Engineer: The target is the H/ACA RNA-protein complex protein Gar1, from Nitrososphaerota, and the chain shown may be one domain of it. Gar1 belongs to the particles that guide pseudouridine formation in RNA. Target sequence: MSKLKRGPVFLGILLHNVGNEAVLKGKAVPRLGVKAYDEELNDVGYVTNIFGPVNSHFVAIKLTTDKKYPQGSKFYIME

Analyst: The site under discussion joins two stretches of loop to a strand surface. One loop is the target's N-terminal tail, Met1 to Gly7, which is rich in lysine and arginine. The other runs from Glu39 to Asn42 and starts with two acids. Between them, Pro8, Tyr37, Tyr76 and Met78 lie in strands and offer a mostly greasy surface.

Engineer: The binder is a nanobody of 125 residues, numbered straight along the chain rather than by an antibody scheme. Starting sequence: DVQLVESGGGLVQPGGSLRLSCAASGRTSDIGDMGWFRQAPGKEREFVVAINRSGRTKDAVSLEGRFTISRDNAKNTVYLQINSLRPEDTAVYYCASTDWDSDVIARRDEFYDYWGQGTLVTVSS

Here is the predicted structure of the unmutated complex.
Amino acid sequence: MSKLKRGPVFLGILLHNVGNEAVLKGKAVPRLGVKAYDEELNDVGYVTNIFGPVNSHFVAIKLTTDKKYPQGSKFYIME
Amino acid sequence: DVQLVESGGGLVQPGGSLRLSCAASGRTSDIGDMGWFRQAPGKEREFVVAINRSGRTKDAVSLEGRFTISRDNAKNTVYLQINSLRPEDTAVYYCASTDWDSDVIARRDEFYDYWGQGTLVTVSS
């Protein structure tokens, strides 16, 4: 059986920012505190919150980078 | 474990071409992306190009498309075609692989799990 570690997992799509936090329309349900990455796998911050309806959740990322991301940008976690 | 062995390095003239190979052996089912990095004298190791299992590629924009990767999954081998060689391409070229299979191709060496010992390419000045 192949031993594949988890690589980048699609976390969600940027909806908007609130201060230094990016609010995503979530796809994956991450653990709080995990690092988040952009499409180039640059470290952009970490997950601070998961909220909203169980079948349509949102994810907040505390951004630790000065890079600006447009609405629709994709973000990933490593798990 | 996975072992990666590069070959094909050597001395070439400016404007020439060279083809490098990297053969993987061992636990080859663990191999995801495969790629090439290089380290010139006195410089940090830099990303050149990588390819995932499905054949998608990503290259360093600064290399102006002169570096082309191809992959033979049945042989667990990748090839690096280097065209229009310049003296600044002189470097040790390293093959590397990830242990994941993903749509996103890693471009930083910290994400690569397995590394070859390198093959020297020298472009005469």
């Amino acid at each position: 059986m192949s031993k594949l570690k988890r690589g980048p997992v699609f976390l969600g799509i940027l909806l908007h920012n609130v201060g230094n936090e990016a609010v995503l329309k979530g796809k994956a349900v991450p653990r709080l505190g995990v690092k988040a990455y952009d499409e180039e796998l640059n470290d952009v911050g970490y997950v601070t919150n998961i909220f909203g309806p169980v079948n349509s959740h949102f994810v907040a990322i505390k951004l630790t980078t000065d890079k600006k991301y447009p609405q629709g940008s994709k973000f990933y976690i490593m798990e | 474990d996975v072992q990666l062995v590069e070959s094909g390095g050597g001395l070439v003239q400016p404007g020439g071409s060279l083809r490098l190979s990297c053969a993987a052996s061992g636990r080859t089912s663990d191999i995801g992306d495969m790629g090439w990095f290089r380290q010139a004298p006195g410089k940090e190791r830099e990303f050149v190009v990588a390819i995932n299992r499905s054949g998608r590629t990503k290259d360093a924009v600064s290399l102006e498309g002169r570096f082309t990767i191809s992959r033979d999954n049945a042989k667990n081998t990748v090839y690096l075609q280097i065209n229009s060689l310049r003296p600044e391409d002189t470097a040790v070229y390293y093959c590397a692989s990830t242990d994941w299979d993903s749509d996103v191709i890693a471009r930083r060496d910290e994400f690569y799990d397995y590394w070859g010992q390198g093959t020297l390419v020298t472009v005469s000045s």

Analyst: Both the structures and the outcomes here are a prediction model's expectations, not measurements, and real binding may differ. Each step is compared with the reference, the best design so far.

Engineer: Step 1 is R107L, in CDR3. What does Arg107 do beforehand?

Analyst: That can't be read, because the model finds no reliable placement for the starting design. R107L ranks worse, and the reference stays as it is. The mutant has no trustworthy placement either, so contacts can't explain the loss. All that is certain is that a long positive side chain gives way to a neutral, greasy one.

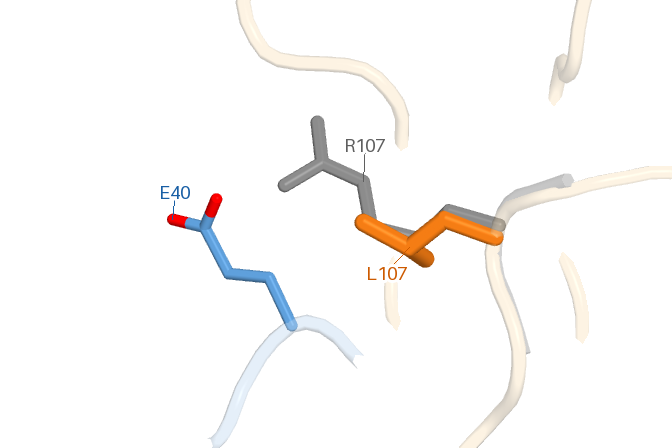
Close-up of R107L, with the old side chain in gray, the new one in orange and the target's Glu40 in blue. Here and below, any dashes link polar atoms that lie close in one sampled model; the text counts only contacts that most of the models share.

Engineer: Step 2 is D33S, in CDR1. What does it replace, and how does it fare?

Analyst: It swaps a negative side chain for a small neutral one, again with no dependable contacts to read beforehand. D33S comes out ahead in the prediction and becomes the new reference. Ser33 itself has no lasting contact with the target, so the interface doesn't explain the gain. The binder does now have a confident predicted placement, which makes later contacts readable.

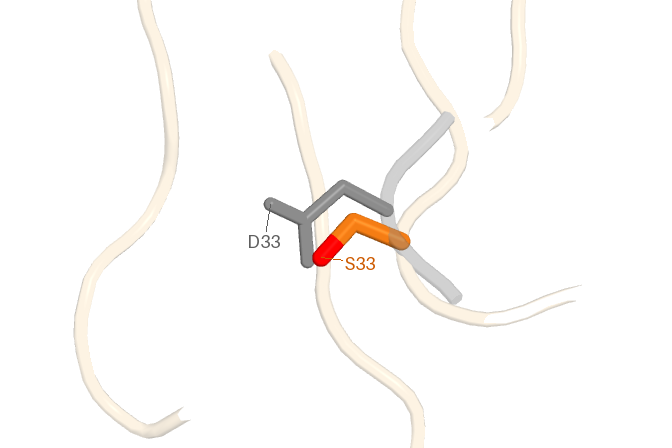
Close-up of D33S, with no target residue near enough to be drawn.

Engineer: Step 3 is S102Y, in CDR3. What is Ser102 touching?

Analyst: Its side chain hydrogen-bonds to the backbone of the target's Pro8 and rests against that residue. S102Y is predicted to destabilize the complex by a large margin, so Ser102 stays. The confident placement disappears. A likely reason is size: tyrosine is far bulkier than serine at a spot already in close contact.

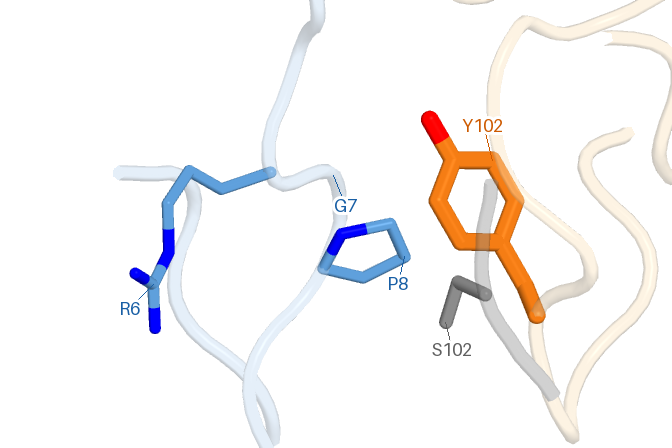
Close-up of S102Y beside the target's Arg6, Gly7 and Pro8.

Engineer: Step 4 is R27Y, in CDR1. What does the arginine contribute?

Analyst: Arg27 hydrogen-bonds to the target's Ser2. The mutation leaves the ranking about level, and the reference is kept. Tyr27 makes no lasting contact, but elsewhere Asp101 gains a backbone-to-backbone hydrogen bond with Gly7, and Ser102 now rests on Gly7 too. Perhaps these offset the lost bond.

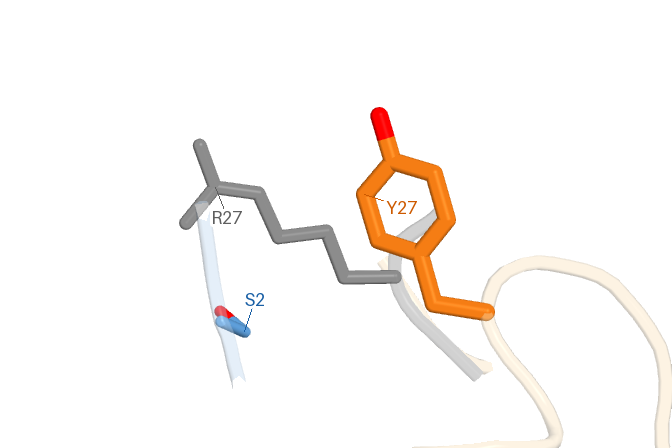
Close-up of R27Y beside the target's Ser2.

Engineer: Step 5 pairs two CDR3 mutations, V104M + A106M. Where do those residues sit?

Analyst: Val104 nestles against the target's Pro8, Leu41 and Tyr76, while Ala106 only grazes Leu41. The pair ranks worse and isn't carried forward. No reliable placement survives, so there are no new contacts to compare. Two longer side chains may crowd this surface, but the step can't say which one matters.

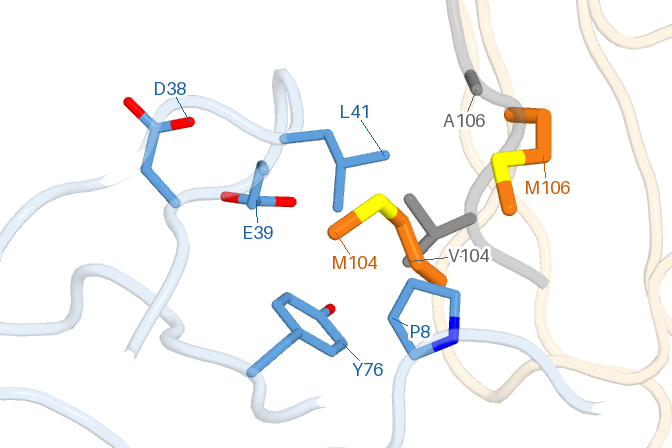
Close-up of V104M + A106M beside the target's Pro8, Asp38, Glu39, Leu41 and Tyr76.

Engineer: Step 6 is F111R, in CDR3. What is the phenylalanine doing?

Analyst: It lies against the target's Leu41. F111R comes out roughly even with the reference, which doesn't change. Arg111 keeps the contact with Leu41 and adds a hydrogen bond to its backbone. Asp101 and Ser102 also pick up contacts with Gly7. Against that, Arg27 and Asp30 lose their hydrogen bonds to Ser2, and Arg108 loses one to the backbone of Glu40. Gains and losses may simply cancel.

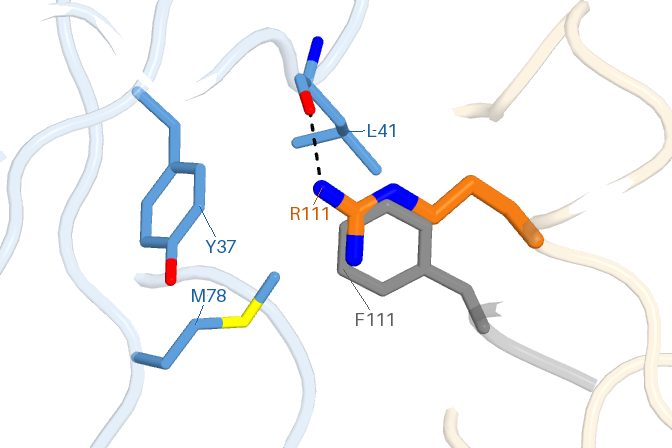
Close-up of F111R beside the target's Tyr37, Leu41 and Met78.

Engineer: Step 7 combines G32T in CDR1 with K58Q in CDR2. What is at stake?

Analyst: Gly32 makes only slight contact with the target's Leu4, but Lys58 forms a salt bridge with Glu40. The pair ranks far worse, so both original residues remain. The confident placement is gone. Glutamine carries no charge and can't keep a salt bridge, which may be part of the loss, but G32T came along with it and the two can't be separated.

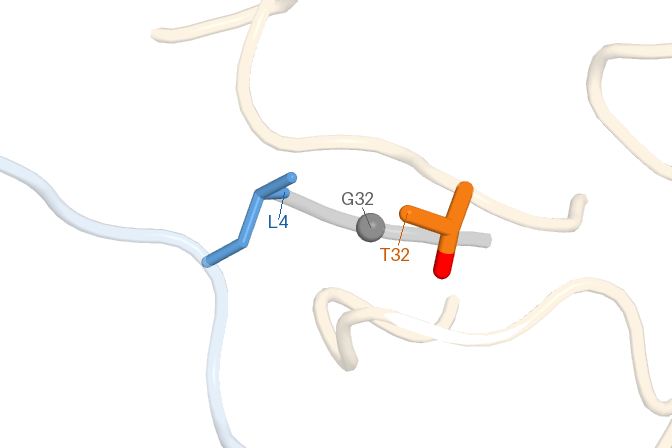
Close-up of G32T beside the target's Leu4.

Engineer: Step 8 is D30N, in CDR1. What does Asp30 hold?

Analyst: A hydrogen bond to the target's Ser2. The prediction shows no real change, and Asp30 stays in the reference. Asn30 touches Ser2, Lys3 and Leu4 only lightly. The same extra contacts with Gly7 seen in step 4 appear at Asp101 and Ser102, and they may make up for the missing bond.

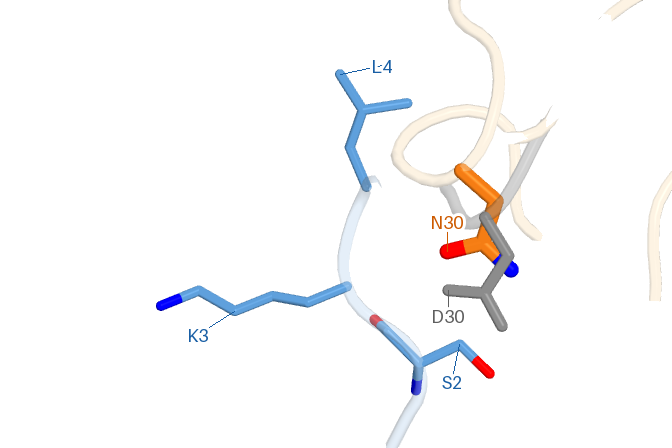
Close-up of D30N beside the target's Ser2, Lys3 and Leu4.

Engineer: Step 9 returns to position 102 with S102T. How different is that from serine?

Analyst: Threonine keeps the hydroxyl and adds one methyl group. Ser102 still has its side-chain hydrogen bond to the backbone of Pro8 and its contact with that residue. S102T ranks worse, and serine is retained. The model again loses its confident placement. Since the hydroxyl is still there, the added bulk is the likelier problem.

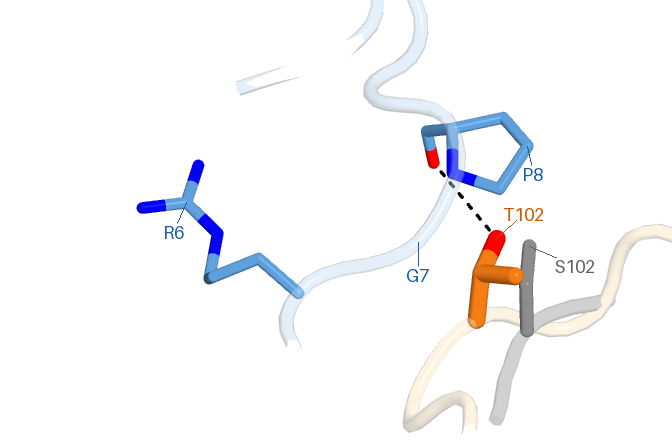
Close-up of S102T beside the target's Arg6, Gly7 and Pro8.

Engineer: Step 10 is V104W, this time with position 104 changed alone. What happens?

Analyst: Val104 sits against Pro8, Leu41 and Tyr76 of the target, as before. Tryptophan here brings a large predicted loss, and valine stays. No dependable placement remains. Tryptophan is greasy too, so hydrophobic character alone isn't enough; its size is the probable obstacle.

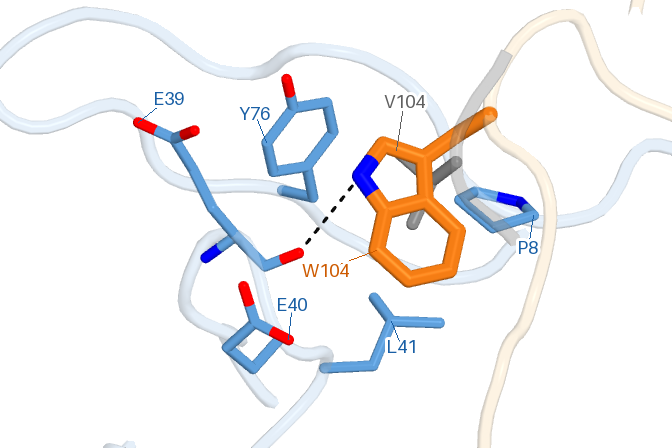
Close-up of V104W beside the target's Pro8, Glu39, Glu40, Leu41 and Tyr76.

Engineer: Step 11 is G32M, in CDR1. Gly32 has only that slight contact with Leu4, so does methionine change much?

Analyst: G32M comes out behind in the prediction, and the reference is unchanged. The binder shifts on the target, and Met32 finds no lasting contact of its own. Arg53 comes away from Leu4, and Asp99 loses both its salt bridge and its backbone-to-backbone hydrogen bond with Lys5. A bulky side chain in place of glycine may push the binder out of position.

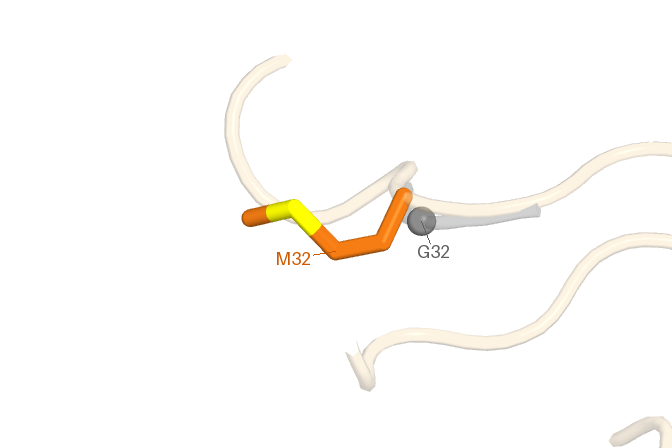
Close-up of G32M, with the old binder laid onto the new pose and no target residue near enough to be drawn.

Engineer: Step 12 is D101Y, in CDR3. What does the aspartate do in the reference?

Analyst: Little: it brushes the target's Leu4 and Lys5. D101Y ranks better and becomes the new reference, alongside D33S. Tyr101 lies across Leu4, Lys5 and Arg6, and its backbone pairs with that of Lys5. Nearby, the backbone of Ser29 bonds to Ser2, the side chain of Asp30 bonds to the backbone of Lys3, and Ser102 pairs backbone to backbone with Arg6. Arg27 loses its bond to Ser2. The broad aromatic ring probably covers more of the tail than aspartate could.

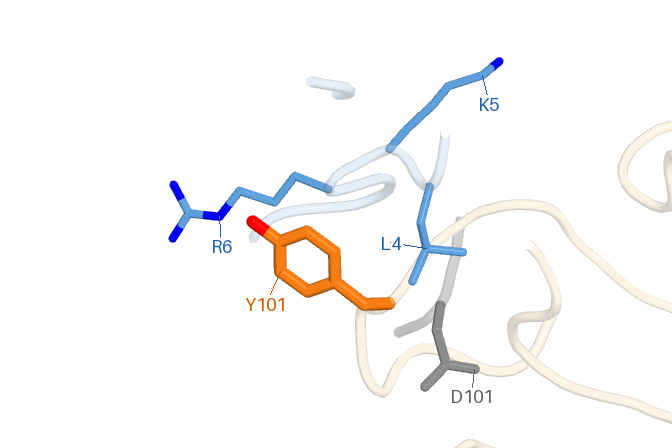
Close-up of D101Y beside the target's Leu4, Lys5 and Arg6.

Engineer: Step 13 is S29I, in CDR1. What does Ser29 hold now?

Analyst: Its backbone hydrogen-bonds to the target's Ser2, and it also rests against that residue. S29I is predicted to destabilize the complex strongly, so Ser29 is kept. Ile29 has no lasting contact. Ile31 gains one with Leu4, but Asp30 loses its bond to the backbone of Lys3, Arg53 leaves Leu4, and Trp100 leaves Leu41. A bulkier, greasy side chain seems a poor fit beside polar Ser2.

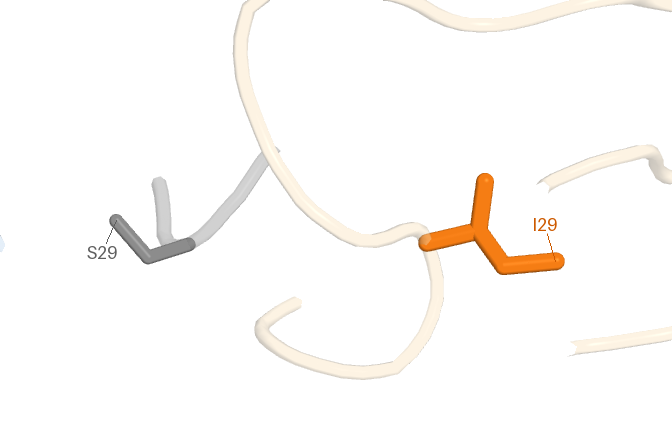
Close-up of S29I, with the old binder laid onto the new pose and no target residue near enough to be drawn.

Engineer: Step 14 is S102Q. Has Ser102's role changed with the new reference?

Analyst: It has grown. Ser102 pairs backbone to backbone with Arg6, lies against Gly7 and Pro8, and still bonds through its side chain to the backbone of Pro8. S102Q ranks far worse and isn't adopted. The confident placement vanishes once more. Glutamine is polar, so lost polarity is an unlikely cause; its greater length fits better.

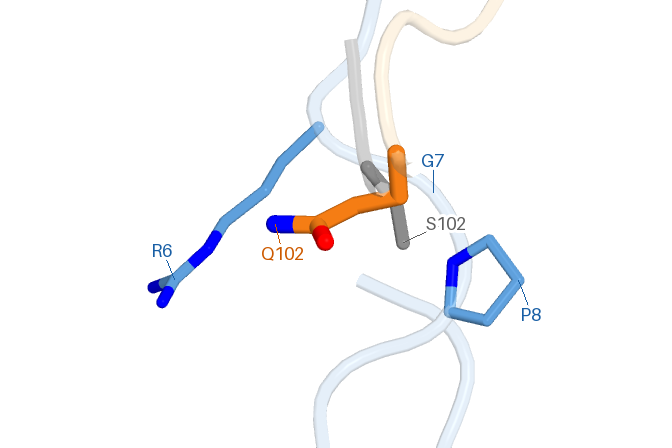
Close-up of S102Q beside the target's Arg6, Gly7 and Pro8.

Engineer: Step 15 pairs R108K + F111Y, both in CDR3. What do the old residues touch?

Analyst: Arg108 hydrogen-bonds to the backbone of Glu40 and Leu41 and to Asn42. Phe111 rests on Leu41 and Met78. The pair is a predicted gain, and both mutations enter the reference. Lys108 keeps only the bond to Asn42. Tyr111 keeps both of phenylalanine's contacts and adds a hydrogen bond to the backbone of Leu41. That added bond may help, but the step doesn't divide the credit.

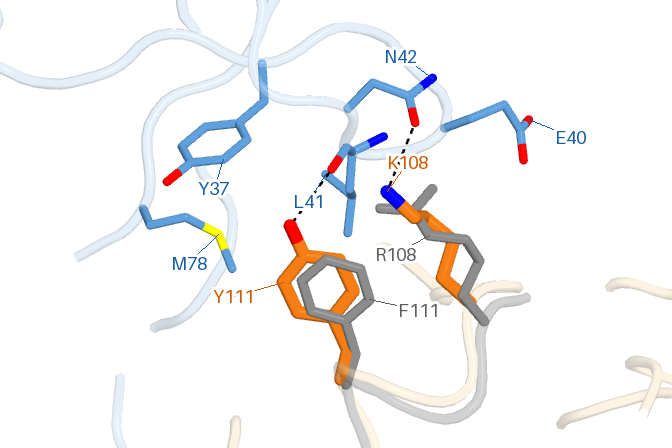
Close-up of R108K + F111Y beside the target's Tyr37, Glu40, Leu41, Asn42 and Met78.

Engineer: Step 16 pairs D30G in CDR1 with K108R in CDR3, which puts arginine back at 108. What is there beforehand?

Analyst: Asp30 lies against Ser2 and Lys3 and bonds to the backbone of Lys3, while Lys108 bonds to Asn42. The pair falls far behind in the prediction, and neither mutation is kept. Gly30 makes no lasting contact. Arg108 holds Asn42 and regains a bond to the backbone of Leu41, and Asp113 forms a salt bridge with Lys5. But Ser29 loses its backbone bond to Ser2, Arg53 leaves Leu4, and Asp99 loses its backbone pairing with Lys5. Glycine has no side chain to replace aspartate's contacts, which may weigh most, though the step doesn't prove it.

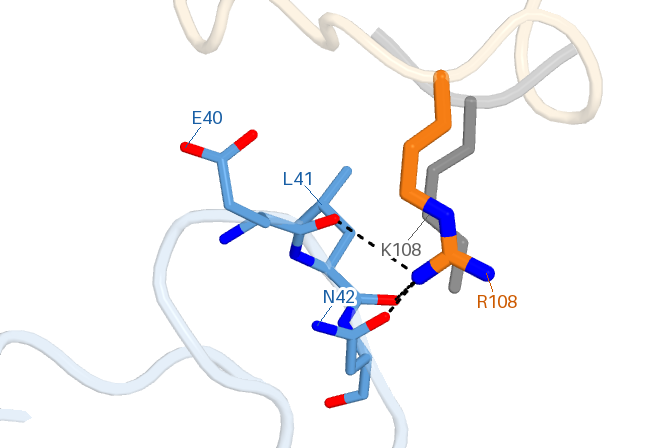
Close-up of K108R beside the target's Glu40, Leu41 and Asn42.

Engineer: Step 17 is Y111L. What would leucine have to replace?

Analyst: Tyrosine's hydrogen bond to the backbone of Leu41, and its contacts with Leu41 and Met78. Y111L ranks worse, so Tyr111 stays. Leu111 still touches Leu41 but loses Met78 and the hydrogen bond. Leucine is greasy but has no polar group to make that bond, a plausible reason for the loss.

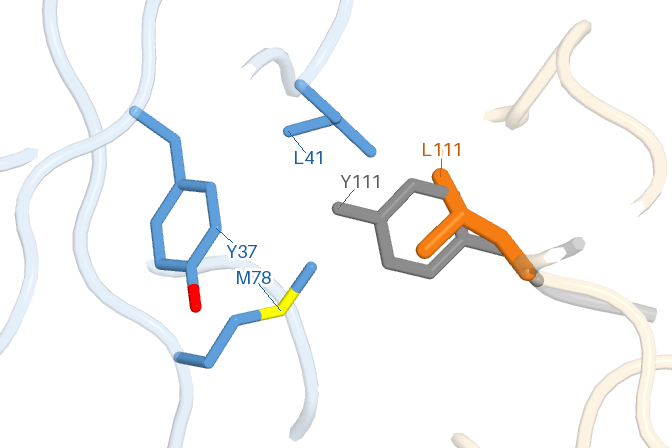
Close-up of Y111L beside the target's Tyr37, Leu41 and Met78.

Engineer: Which design stands at the end?

Analyst: The one from step 15, carrying D33S, D101Y, R108K and F111Y. It ranks far better than the start, with a confident predicted interface. Final sequence: DVQLVESGGGLVQPGGSLRLSCAASGRTSDIGSMGWFRQAPGKEREFVVAINRSGRTKDAVSLEGRFTISRDNAKNTVYLQINSLRPEDTAVYYCASTDWYSDVIARKDEYYDYWGQGTLVTVSS

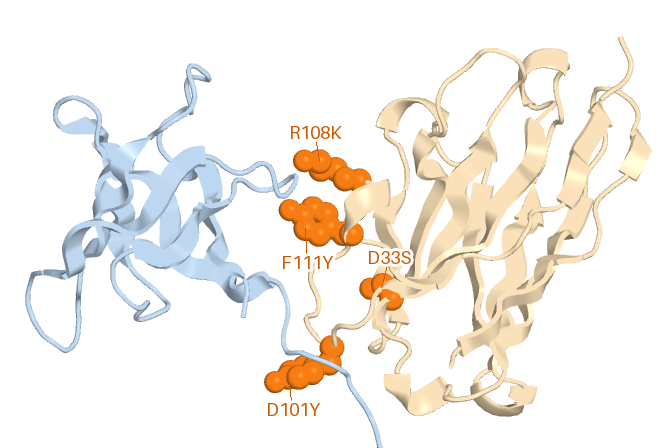
The whole final complex, with the target in pale blue, the binder in pale orange and the side chains that differ from the start as orange spheres.

Engineer: So what does this target want from a binder?

Analyst: The predictions favor a CDR3 that does most of the work, with CDR1 holding the end of the tail. Along the basic tail, position 101 does better with a broad aromatic than with aspartate. Asp99 supplies the negative charge, in a salt bridge with Lys5, though it was never mutated itself.

Position 102 needs to stay small: threonine, glutamine and tyrosine all lose there. Position 104 favors a compact greasy residue against Pro8, Leu41 and Tyr76. Tryptophan fails alone, and methionine fails only in company with A106M. Trp100 spans the tail and the greasy surface, but it is also untested.

At 111, the best case is a side chain that both covers Leu41 and bonds to its backbone. Tyrosine beats leucine, while arginine merely matched phenylalanine in an earlier reference. Near the acidic loop, positive charge looks useful. Arg107 pairs with Glu40 in the final model, and R107L ranked worse, though before any placement was reliable. Lys58 paired with Glu40 earlier but isn't among the final contacts, so its value is less certain. Lysine at 108 is acceptable, but its share of the gain is unknown.

In CDR1, keep Ser29 small and Gly32 unburdened. Asp30 seems worth keeping for its hold on Lys3, although asparagine was neutral earlier and glycine was tested only alongside K108R. Arg27 looks replaceable: tyrosine matched it, and in the final model it sits near Lys3, which has the same charge. Serine at 33 is favored for reasons the contacts don't show. Above all, avoid adding bulk where the binder already sits close to the target.